Interviewer: What surface of the target does this antibody Fv cover?

Designer: It covers a patch of strands and loops, bordered by a helix, on the bacterial endoribonuclease YoeB. All structures and binding effects here come from computation, not measurement.

Interviewer: The target sequence is: MKVTFTRDGWADYTSWANERATLKRINRMIEEAVRDPAVGIGKPERLSHNLSGYWSRRITDEHRLVYRVRDEELVIVQARYHY

The starting Fv, numbered sequentially along each chain, is: VH: EVQLVQSGAEVKKPGSSVKVSCKASGGTFSRLNFSWVRQAPGQGLEWMGVILPTLGGADYAQKFQGRVTITADESTSTAYMELSSLRSEDTAVYYCARTNGNSLDLALYYWGQGTLVTVSS VL: NFMLTQPHSVSESPGKTVTISCTRSSGSIGSNYVQWYQQRPGSAPTTVIYRNNNRFSGVPDRFSGSIDSSSNSASLTISGLKTEDEADYYCQSKDSSSLYVVFGGGTKLTVL

Predicted starting complex, target first:
């Protein structure tokens, strides 16, 4: 499955560049989601029953990895909490 | 500073429609998920729905399903709420509010000033 | 589908402490975050507490939030009450399996 980042997803992901433990956890989550969107660390959950193909995982209590699965592509939409 | 500025008050007849605008400034529009909340005179807050511009979708409270349409225009940084088949009980102040792009908590961090919609014959 | 129940009104003297409750009718209070909003007469609501117990920017530390799983409720506590705290207060949470948001009925705080 291909991995793609939206503009916001990439900005979030790269913002963790100096937080090595967190970035390593995010990379593990992405690898696991490529194999199975529903299985892995961070308590994978559907974002909403009304938003087909969208998922989230807990990076921390505060931060979430939000991704979409479509057409053999995993799209990273967000990877950091914003106000 | 994020600011939400709404369109002005409206007086409508029963059976008509109203479209309220909410212009966002400060911050990135694609990160701003918008909720619409109304408050009838002397009553509490009532959630109407949300738009998630980054996901290209909207979701609505069951009570308003079929009567409300929430849209967004990224080029103008403006969200809209349209309510059709108006009744006198739709008289309320309508608020837009910014939600977190992480839709799991749906906290309403910033609020517009409100738009009074009066439905009378 | 659930309800959040708040007392209709509470009152207390300046300098004292008040607690406003928010009880969830079904599902666990701890499964979804609770937010608290303050609304003064004629004004839009403003955020006081988000994600159960975090103060929003600019909110004094005399405001605090908590949850209690045994009573299936959240609480907003305001210590050192000031006359400017007189307002309506709303709790808010969401359904676990959708984007559906619910507000409590609101509590009118009077500072006597």
């Amino acid at each position: 499955m291909k991995v793609t980042f939206t503009r916001d997803g990439w900005a979030d992901y790269t913002s963790w560049a100096n937080e090595r433990a967190t970035l390593k956890r995010i990379n593990r989550m992405i690898e696991e989601a490529v194999r199975d969107p529903a299985v892995g660390i961070g308590k994978p959950e559907r974002l909403s029953h009304n938003l087909s193909g969208y998922w989230s995982r807990r990076i921390t209590d505060e931060h979430r990895l939000v991704y979409r699965v479509r057409d053999e592509e995993l799209v990273i939409v967000q990877a950091r909490y914003h106000y | 500073e994020v600011q939400l500025v709404q369109s002005g008050a409206e007086v409508k007849k029963p059976g008509s429609s109203v479209k309220v605008s909410c212009k966002a400034s400060g911050g990135t529009f694609s990160r701003l998920n918008f909720s619409w909340v109304r408050q009838a005179p002397g009553q509490g807050l009532e959630w109407m729905g949300v738009i998630l511009p980054t996901l290209g979708g909207a979701d609505y409270a069951q009570k308003f399903q079929g009567r409300v349409t929430i849209t967004a225009d990224e080029s103008t940084s403006t969200a809209y709420m349209e309510l059709s088949s108006l009744r006198s009980e739709d008289t309320a102040v309508y608020y837009c509010a910014r939600t977190n792009g992480n839709s799991l908590d749906l906290a309403l961090y910033y609020w517009g000033q409100g738009t009074l919609v009066t439905v009378s014959s | 589908n659930f309800m959040l129940t708040q007392p209709h009104s509470v009152s207390e003297s300046p300098g004292k402490t008040v607690t406003i409750s928010c009880t969830r009718s079904s599902g666990s209070i701890g499964s979804n975050y609770v937010q608290w909003y303050q609304q003064r007469p004629g004004s839009a609501p403003t955020t006081v507490i988000y994600r159960n117990n975090n103060r929003f920017s600019g909110v004094p530390d005399r405001f605090s939030g908590s949850i209690d799983s045994s009573s299936n409720s959240a609480s907003l506590t305001i210590s050192g009450l000031k006359t400017e705290d007189e307002a309506d207060y709303y709790c808010q949470s969401k359904d676990s399996s959708s984007l559906y948001v619910v507000f409590g009925g609101g509590t009118k705080l009077t500072v006597l």

Is there any binding penalty from heavy-chain p.Arg31Asn with light-chain p.Arg51Ile?

Designer: None is predicted, and no bonus either, so the start remains our reference, the best design so far. Heavy-chain Asn31 in CDR-H1 hydrogen-bonds to target Asp8 but gives up arginine's salt bridges to Asp8 and Asp12. Light-chain Ile51 in CDR-L2 trades a hydrogen bond to target Asp61 for contact with Tyr81. New packing elsewhere may offset the losses.

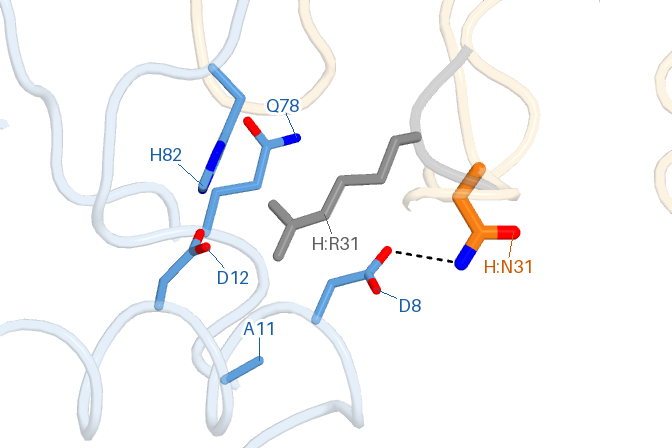
Heavy-chain p.Arg31Asn, old side chain gray and new orange, with target residues including Asp8, Asp12 and His82 in blue. These views use one predicted model apiece and draw its polar contacts as dashes; the text counts only contacts that most of the models share.

Interviewer: Rank heavy-chain p.Asn100Arg against the reference: which binds more strongly?

Designer: The variant is predicted to be far stronger and becomes the reference. In CDR-H3, asparagine touched and hydrogen-bonded to target Tyr81; arginine bonds to it through its own backbone and lies against Tyr83. Heavy-chain Asn102 also gains hydrogen bonds to the target backbone at Arg80 and His82. A long, positive side chain may seat this loop better.

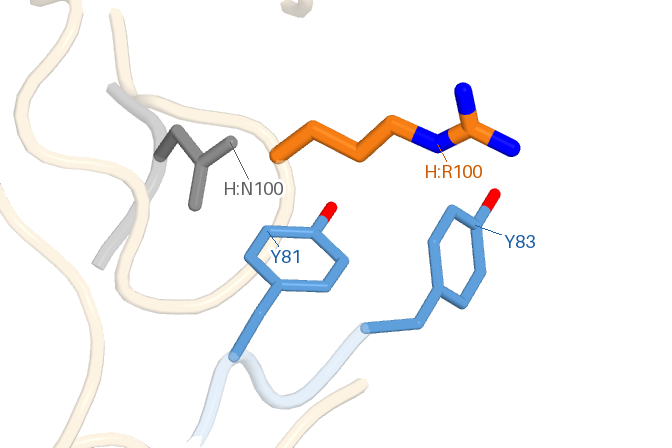
Heavy-chain p.Asn100Arg beside target Tyr81 and Tyr83, with the old binder overlaid on the new pose.

Interviewer: Could heavy-chain p.Asp59Tyr boost binding?

Designer: No, it is expected to reduce binding. Asp59 in CDR-H2 hydrogen-bonds to target Ser48 and Asn50. Tyrosine leans on target Leu51 instead, apparently a poor exchange for that polar fit.

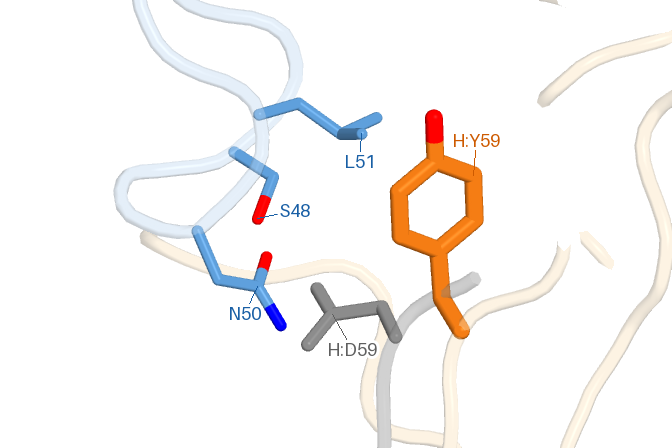
Heavy-chain p.Asp59Tyr with target Ser48, Asn50 and Leu51.

Interviewer: Any penalty from heavy-chain p.Gly57His?

Designer: Neither penalty nor bonus is predicted, so glycine stays. It only grazes target Leu51 from CDR-H2, whereas histidine rests against Leu51 and hydrogen-bonds to Tyr54. However, heavy-chain Leu55 loses its backbone bond to that tyrosine, perhaps cancelling the gain.

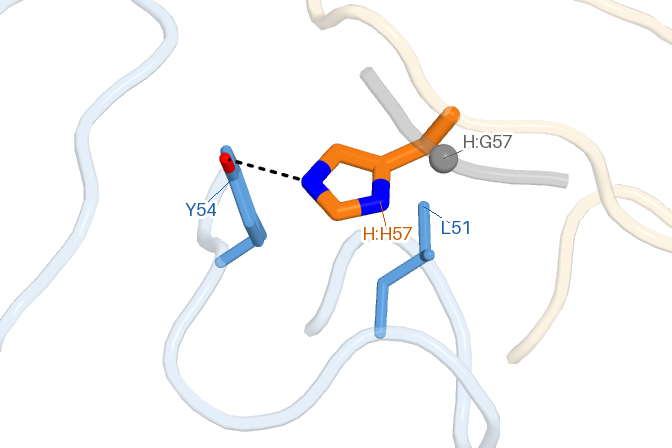
Heavy-chain p.Gly57His with target Leu51 and Tyr54.

Interviewer: How does heavy-chain p.Thr54Arg with light-chain p.Ser97Gly rank against the reference?

Designer: The variant is stronger in the predictions, and both substitutions carry forward. Where threonine hardly reached the target, Arg54 in CDR-H2 forms salt bridges with the helix's Asp8 and Asp12, taking over Asp12 from heavy-chain Arg31. In CDR-L3, Gly97 replaces a glancing serine and makes a backbone hydrogen bond to target Glu45. Either substitution could be responsible.

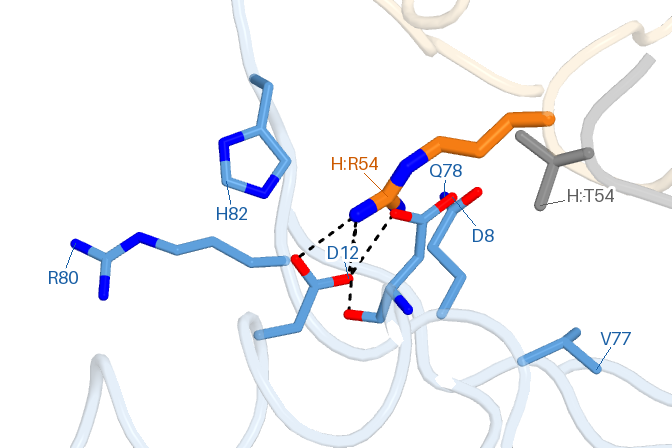
Heavy-chain p.Thr54Arg with target Asp8, Asp12, Gln78 and His82.

Interviewer: Could heavy-chain p.Leu104Asn strengthen binding?

Designer: No, predicted binding falls sharply. Leu104 in CDR-H3 nestles against target Leu47 and Arg64, while asparagine only brushes Arg64. The pose shifts, and heavy-chain Asn102 loses its bonds to the target backbone. This spot seems to need a nonpolar side chain.

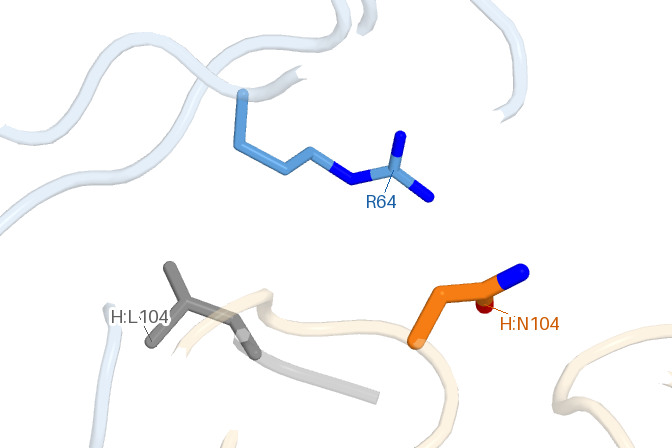
Heavy-chain p.Leu104Asn beside target Arg64, with the old binder overlaid on the new pose.

Interviewer: Is there a cost to heavy-chain p.Gly56Glu with heavy-chain p.Arg100Lys?

Designer: None is computed, and no benefit, so the reference stands. Position 56 in CDR-H2 makes no lasting contact either way. Lys100 keeps the backbone bond to target Tyr81 but loses contact with Tyr83, suggesting that length and charge matter more than that packing.

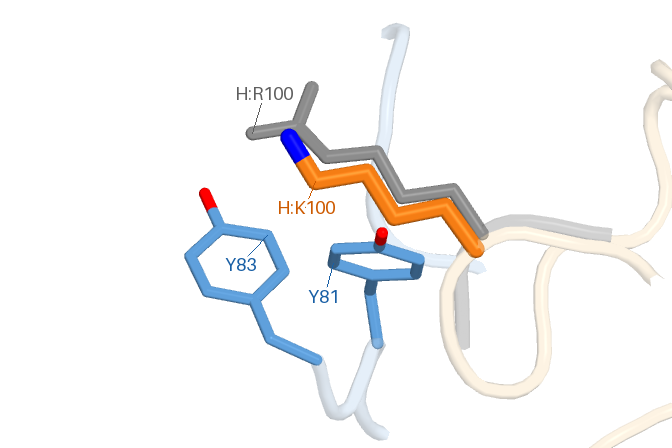
Heavy-chain p.Arg100Lys with target Tyr81 and Tyr83.

Interviewer: Which binds more strongly, the reference or light-chain p.Phe56Pro with light-chain p.Leu99Gln?

Designer: The reference, by prediction. Leu99 in CDR-L3 sits against target Leu47 and Ser48; polar glutamine scarcely meets them, and light-chain Gly97 loses its bond to target Glu45. Position 56 in CDR-L2 has no stable contact before or after, but this step cannot apportion the loss.

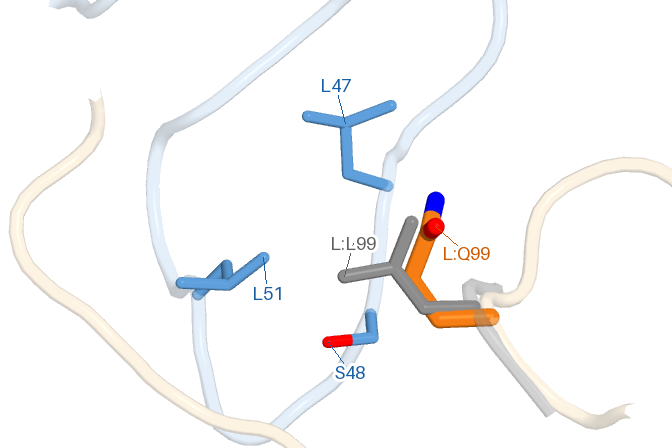
Light-chain p.Leu99Gln with target Leu47, Ser48 and Leu51.

Interviewer: Could heavy-chain p.Asp59Leu improve affinity?

Designer: No, modelled affinity drops. Like tyrosine, leucine exchanges the hydrogen bonds to target Ser48 and Asn50 for contact with Leu51. Heavy-chain Arg54 also loses its salt bridge to target Asp8. Both replacements point to a preference for a short hydrogen-bond acceptor.

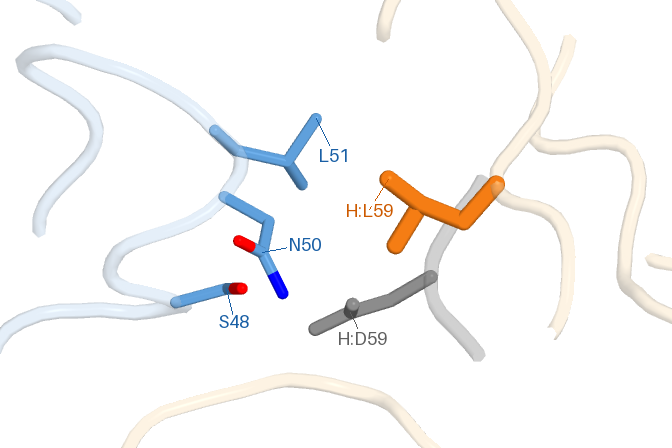
Heavy-chain p.Asp59Leu with target Ser48, Asn50 and Leu51.

Interviewer: Any penalty from light-chain p.Ser31Glu with light-chain p.Ser98Lys?

Designer: Yes, a predicted penalty. Before and after, position 31 in CDR-L1 only skims target Arg58, and position 98 in CDR-L3 skims the loop around target Arg46. Lysine near that arginine might be unfavorable, but the contacts offer no clear explanation.

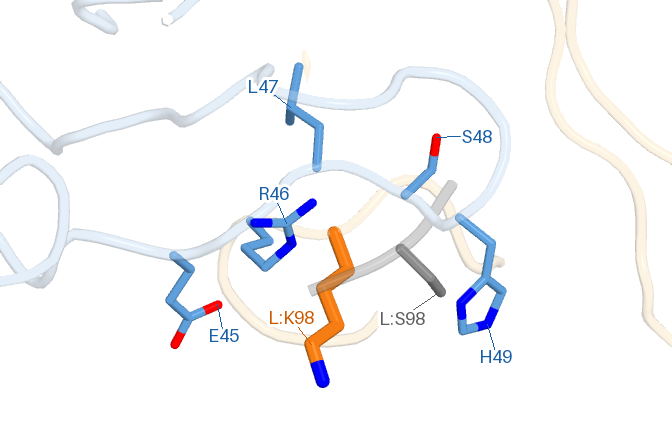
Light-chain p.Ser98Lys with the target stretch from Glu45 to His49.

Interviewer: Rank heavy-chain p.Pro53Leu with light-chain p.Ser96Thr against the reference.

Designer: The variant is computed to bind more strongly and becomes the reference. Position 53 in CDR-H2 still has no persistent contact, and position 96 in CDR-L3 still just grazes target Glu45. Elsewhere, heavy-chain Arg31 gains a hydrogen bond to the backbone of target Tyr83, and heavy-chain Arg54 and Leu55 engage target Gln78. The effect looks indirect, and neither substitution can be credited alone.

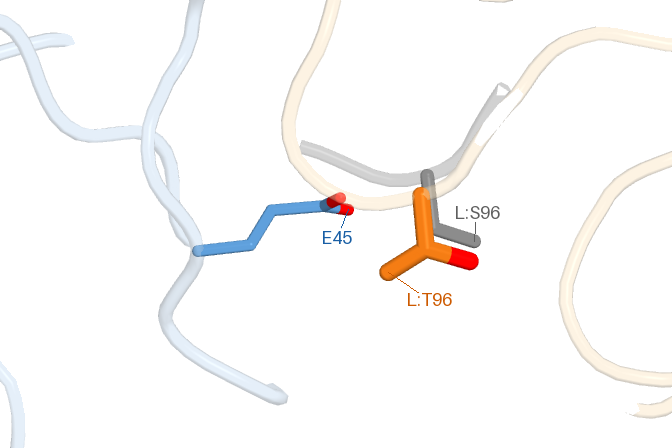
Light-chain p.Ser96Thr with target Glu45.

Interviewer: Could heavy-chain p.Asp105Phe boost binding?

Designer: No, it is expected to weaken binding. Asp105 in CDR-H3 has no consistent target partner, while phenylalanine presses against target Asp61, Glu62 and Arg64. Covering charged groups with a nonpolar ring may cost more than it earns, or aspartate may support the loop's shape.

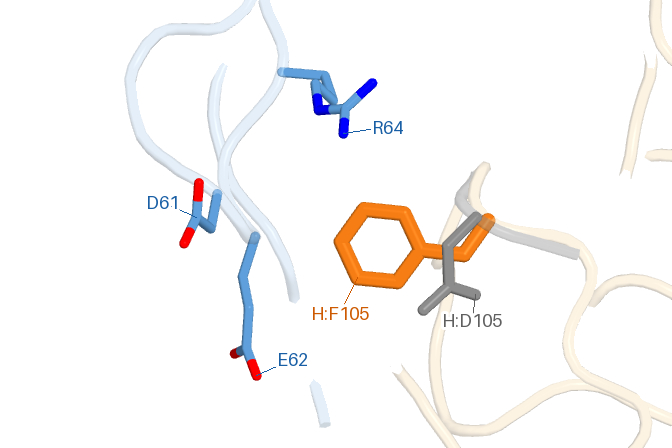
Heavy-chain p.Asp105Phe with target Asp61, Glu62 and Arg64.

Interviewer: Any penalty from heavy-chain p.Arg100His with heavy-chain p.Ser103Thr?

Designer: Yes, a large one is predicted. Locally, little explains it: His100 retains contact with target Tyr81 and Tyr83, and Thr103 in CDR-H3 meets Tyr81 as serine did. But heavy-chain Arg31 and Arg54 lose their respective hydrogen bonds to target Tyr83 and Gln78. Mostly uncharged histidine or branched threonine could be unsettling the fit.

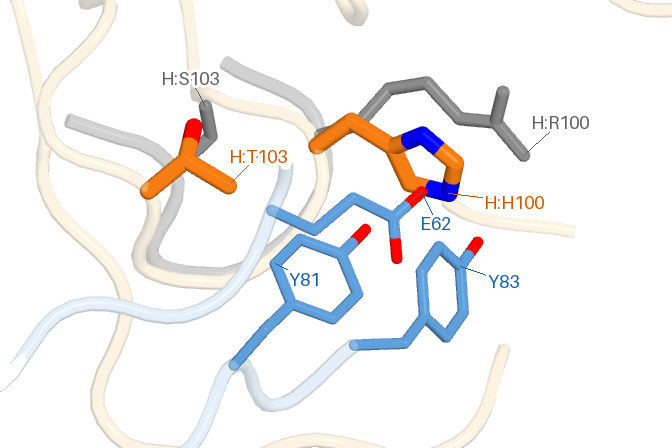
Heavy-chain p.Arg100His and p.Ser103Thr with target Glu62, Tyr81 and Tyr83.

Interviewer: Which is stronger, the reference or heavy-chain p.Ser103Ala with heavy-chain p.Asp105Phe?

Designer: The reference, by a wide predicted margin. Ala103 still meets target Tyr81, while Phe105 now hardly reaches Glu62. Those same arginine hydrogen bonds disappear. Phenylalanine alone cost less, so serine's hydroxyl may help organize the loop.

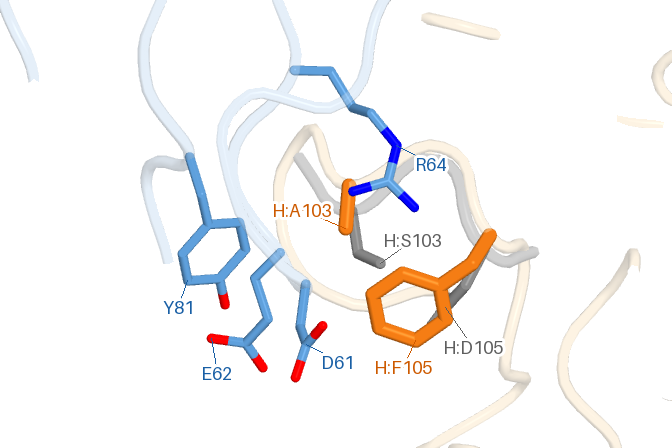
Heavy-chain p.Ser103Ala and p.Asp105Phe with target Asp61, Glu62, Arg64 and Tyr81.

Interviewer: Could light-chain p.Phe56Pro alone raise affinity?

Designer: No, computed affinity falls steeply. Neither residue holds a target contact, yet heavy-chain Arg31 and Arg54 again lose those bonds, and heavy-chain Leu55 leaves target Val66. Proline may distort CDR-L2, or the ring may support neighboring loops. This substitution may also have contributed to the earlier loss alongside light-chain p.Leu99Gln.

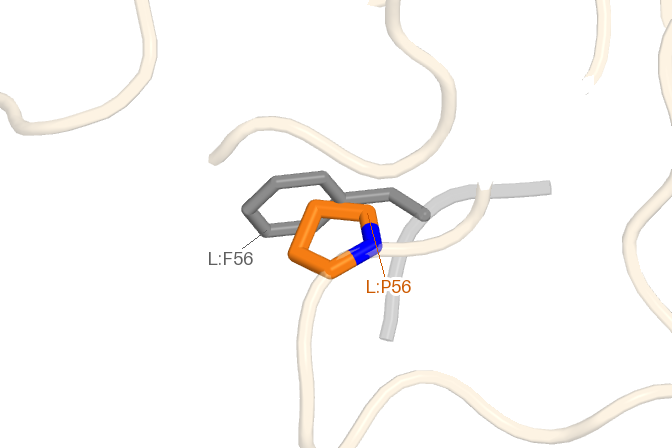
Light-chain p.Phe56Pro, with no target residue near enough to draw.

Interviewer: Is there a cost to heavy-chain p.Leu104Ile with light-chain p.Lys94Arg?

Designer: Yes, a predicted cost, so both are dropped. Ile104 keeps contact with target Arg64 and adds Leu47, while Arg94 in CDR-L3 turns a faint contact with target Glu45 into a salt bridge. Heavy-chain Leu55 loses contact with target Gln78, but the contacts do not readily explain the result.

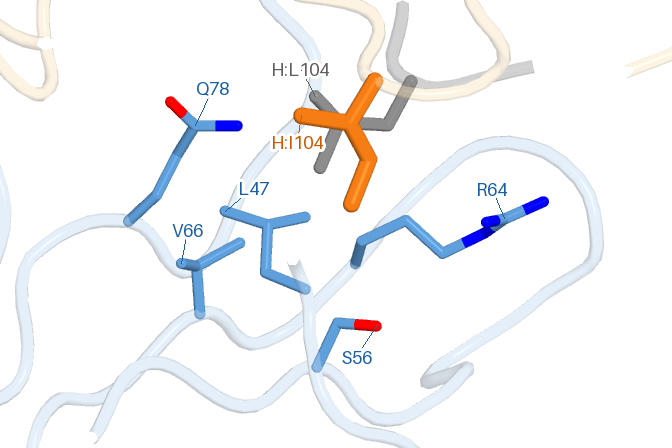
Heavy-chain p.Leu104Ile with target Leu47, Arg64, Val66 and Gln78.

Interviewer: Which design is best overall?

Designer: The one carrying heavy-chain p.Pro53Leu, p.Thr54Arg and p.Asn100Arg with light-chain p.Ser96Thr and p.Ser97Gly. It is predicted to bind far better than the start, with a confidently modelled interface. Its sequence is: VH: EVQLVQSGAEVKKPGSSVKVSCKASGGTFSRLNFSWVRQAPGQGLEWMGVILLRLGGADYAQKFQGRVTITADESTSTAYMELSSLRSEDTAVYYCARTRGNSLDLALYYWGQGTLVTVSS VL: NFMLTQPHSVSESPGKTVTISCTRSSGSIGSNYVQWYQQRPGSAPTTVIYRNNNRFSGVPDRFSGSIDSSSNSASLTISGLKTEDEADYYCQSKDTGSLYVVFGGGTKLTVL

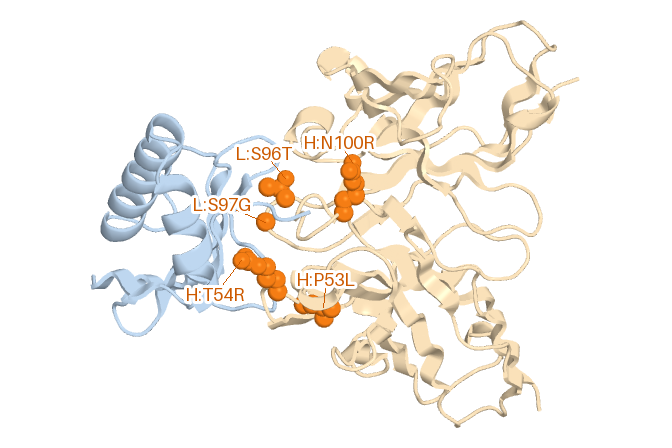
The whole final complex, target pale blue and binder pale orange, with side chains that differ from the start as orange spheres.

Interviewer: What does this target want from a binder?

Designer: On the heavy chain, the predictions favor a long, positive residue at 100, with Asn102 and Ser103, along the target's Arg80 to Tyr83 stretch. They favor heavy-chain Arg54 facing target Asp8 and Asp12, and heavy-chain Asp59 bonding to target Ser48 and Asn50. Leucines supply the packing: heavy-chain Leu55 against target Val66 and Val77, heavy-chain Leu104 against target Arg64, and light-chain Leu99 against target Leu47.

They disfavor hydrophobic replacements at heavy-chain 59, asparagine at heavy-chain 104, phenylalanine at heavy-chain 105 and proline at light-chain 56. Preserving the existing hydrogen bonds appears to matter more than simply adding contact.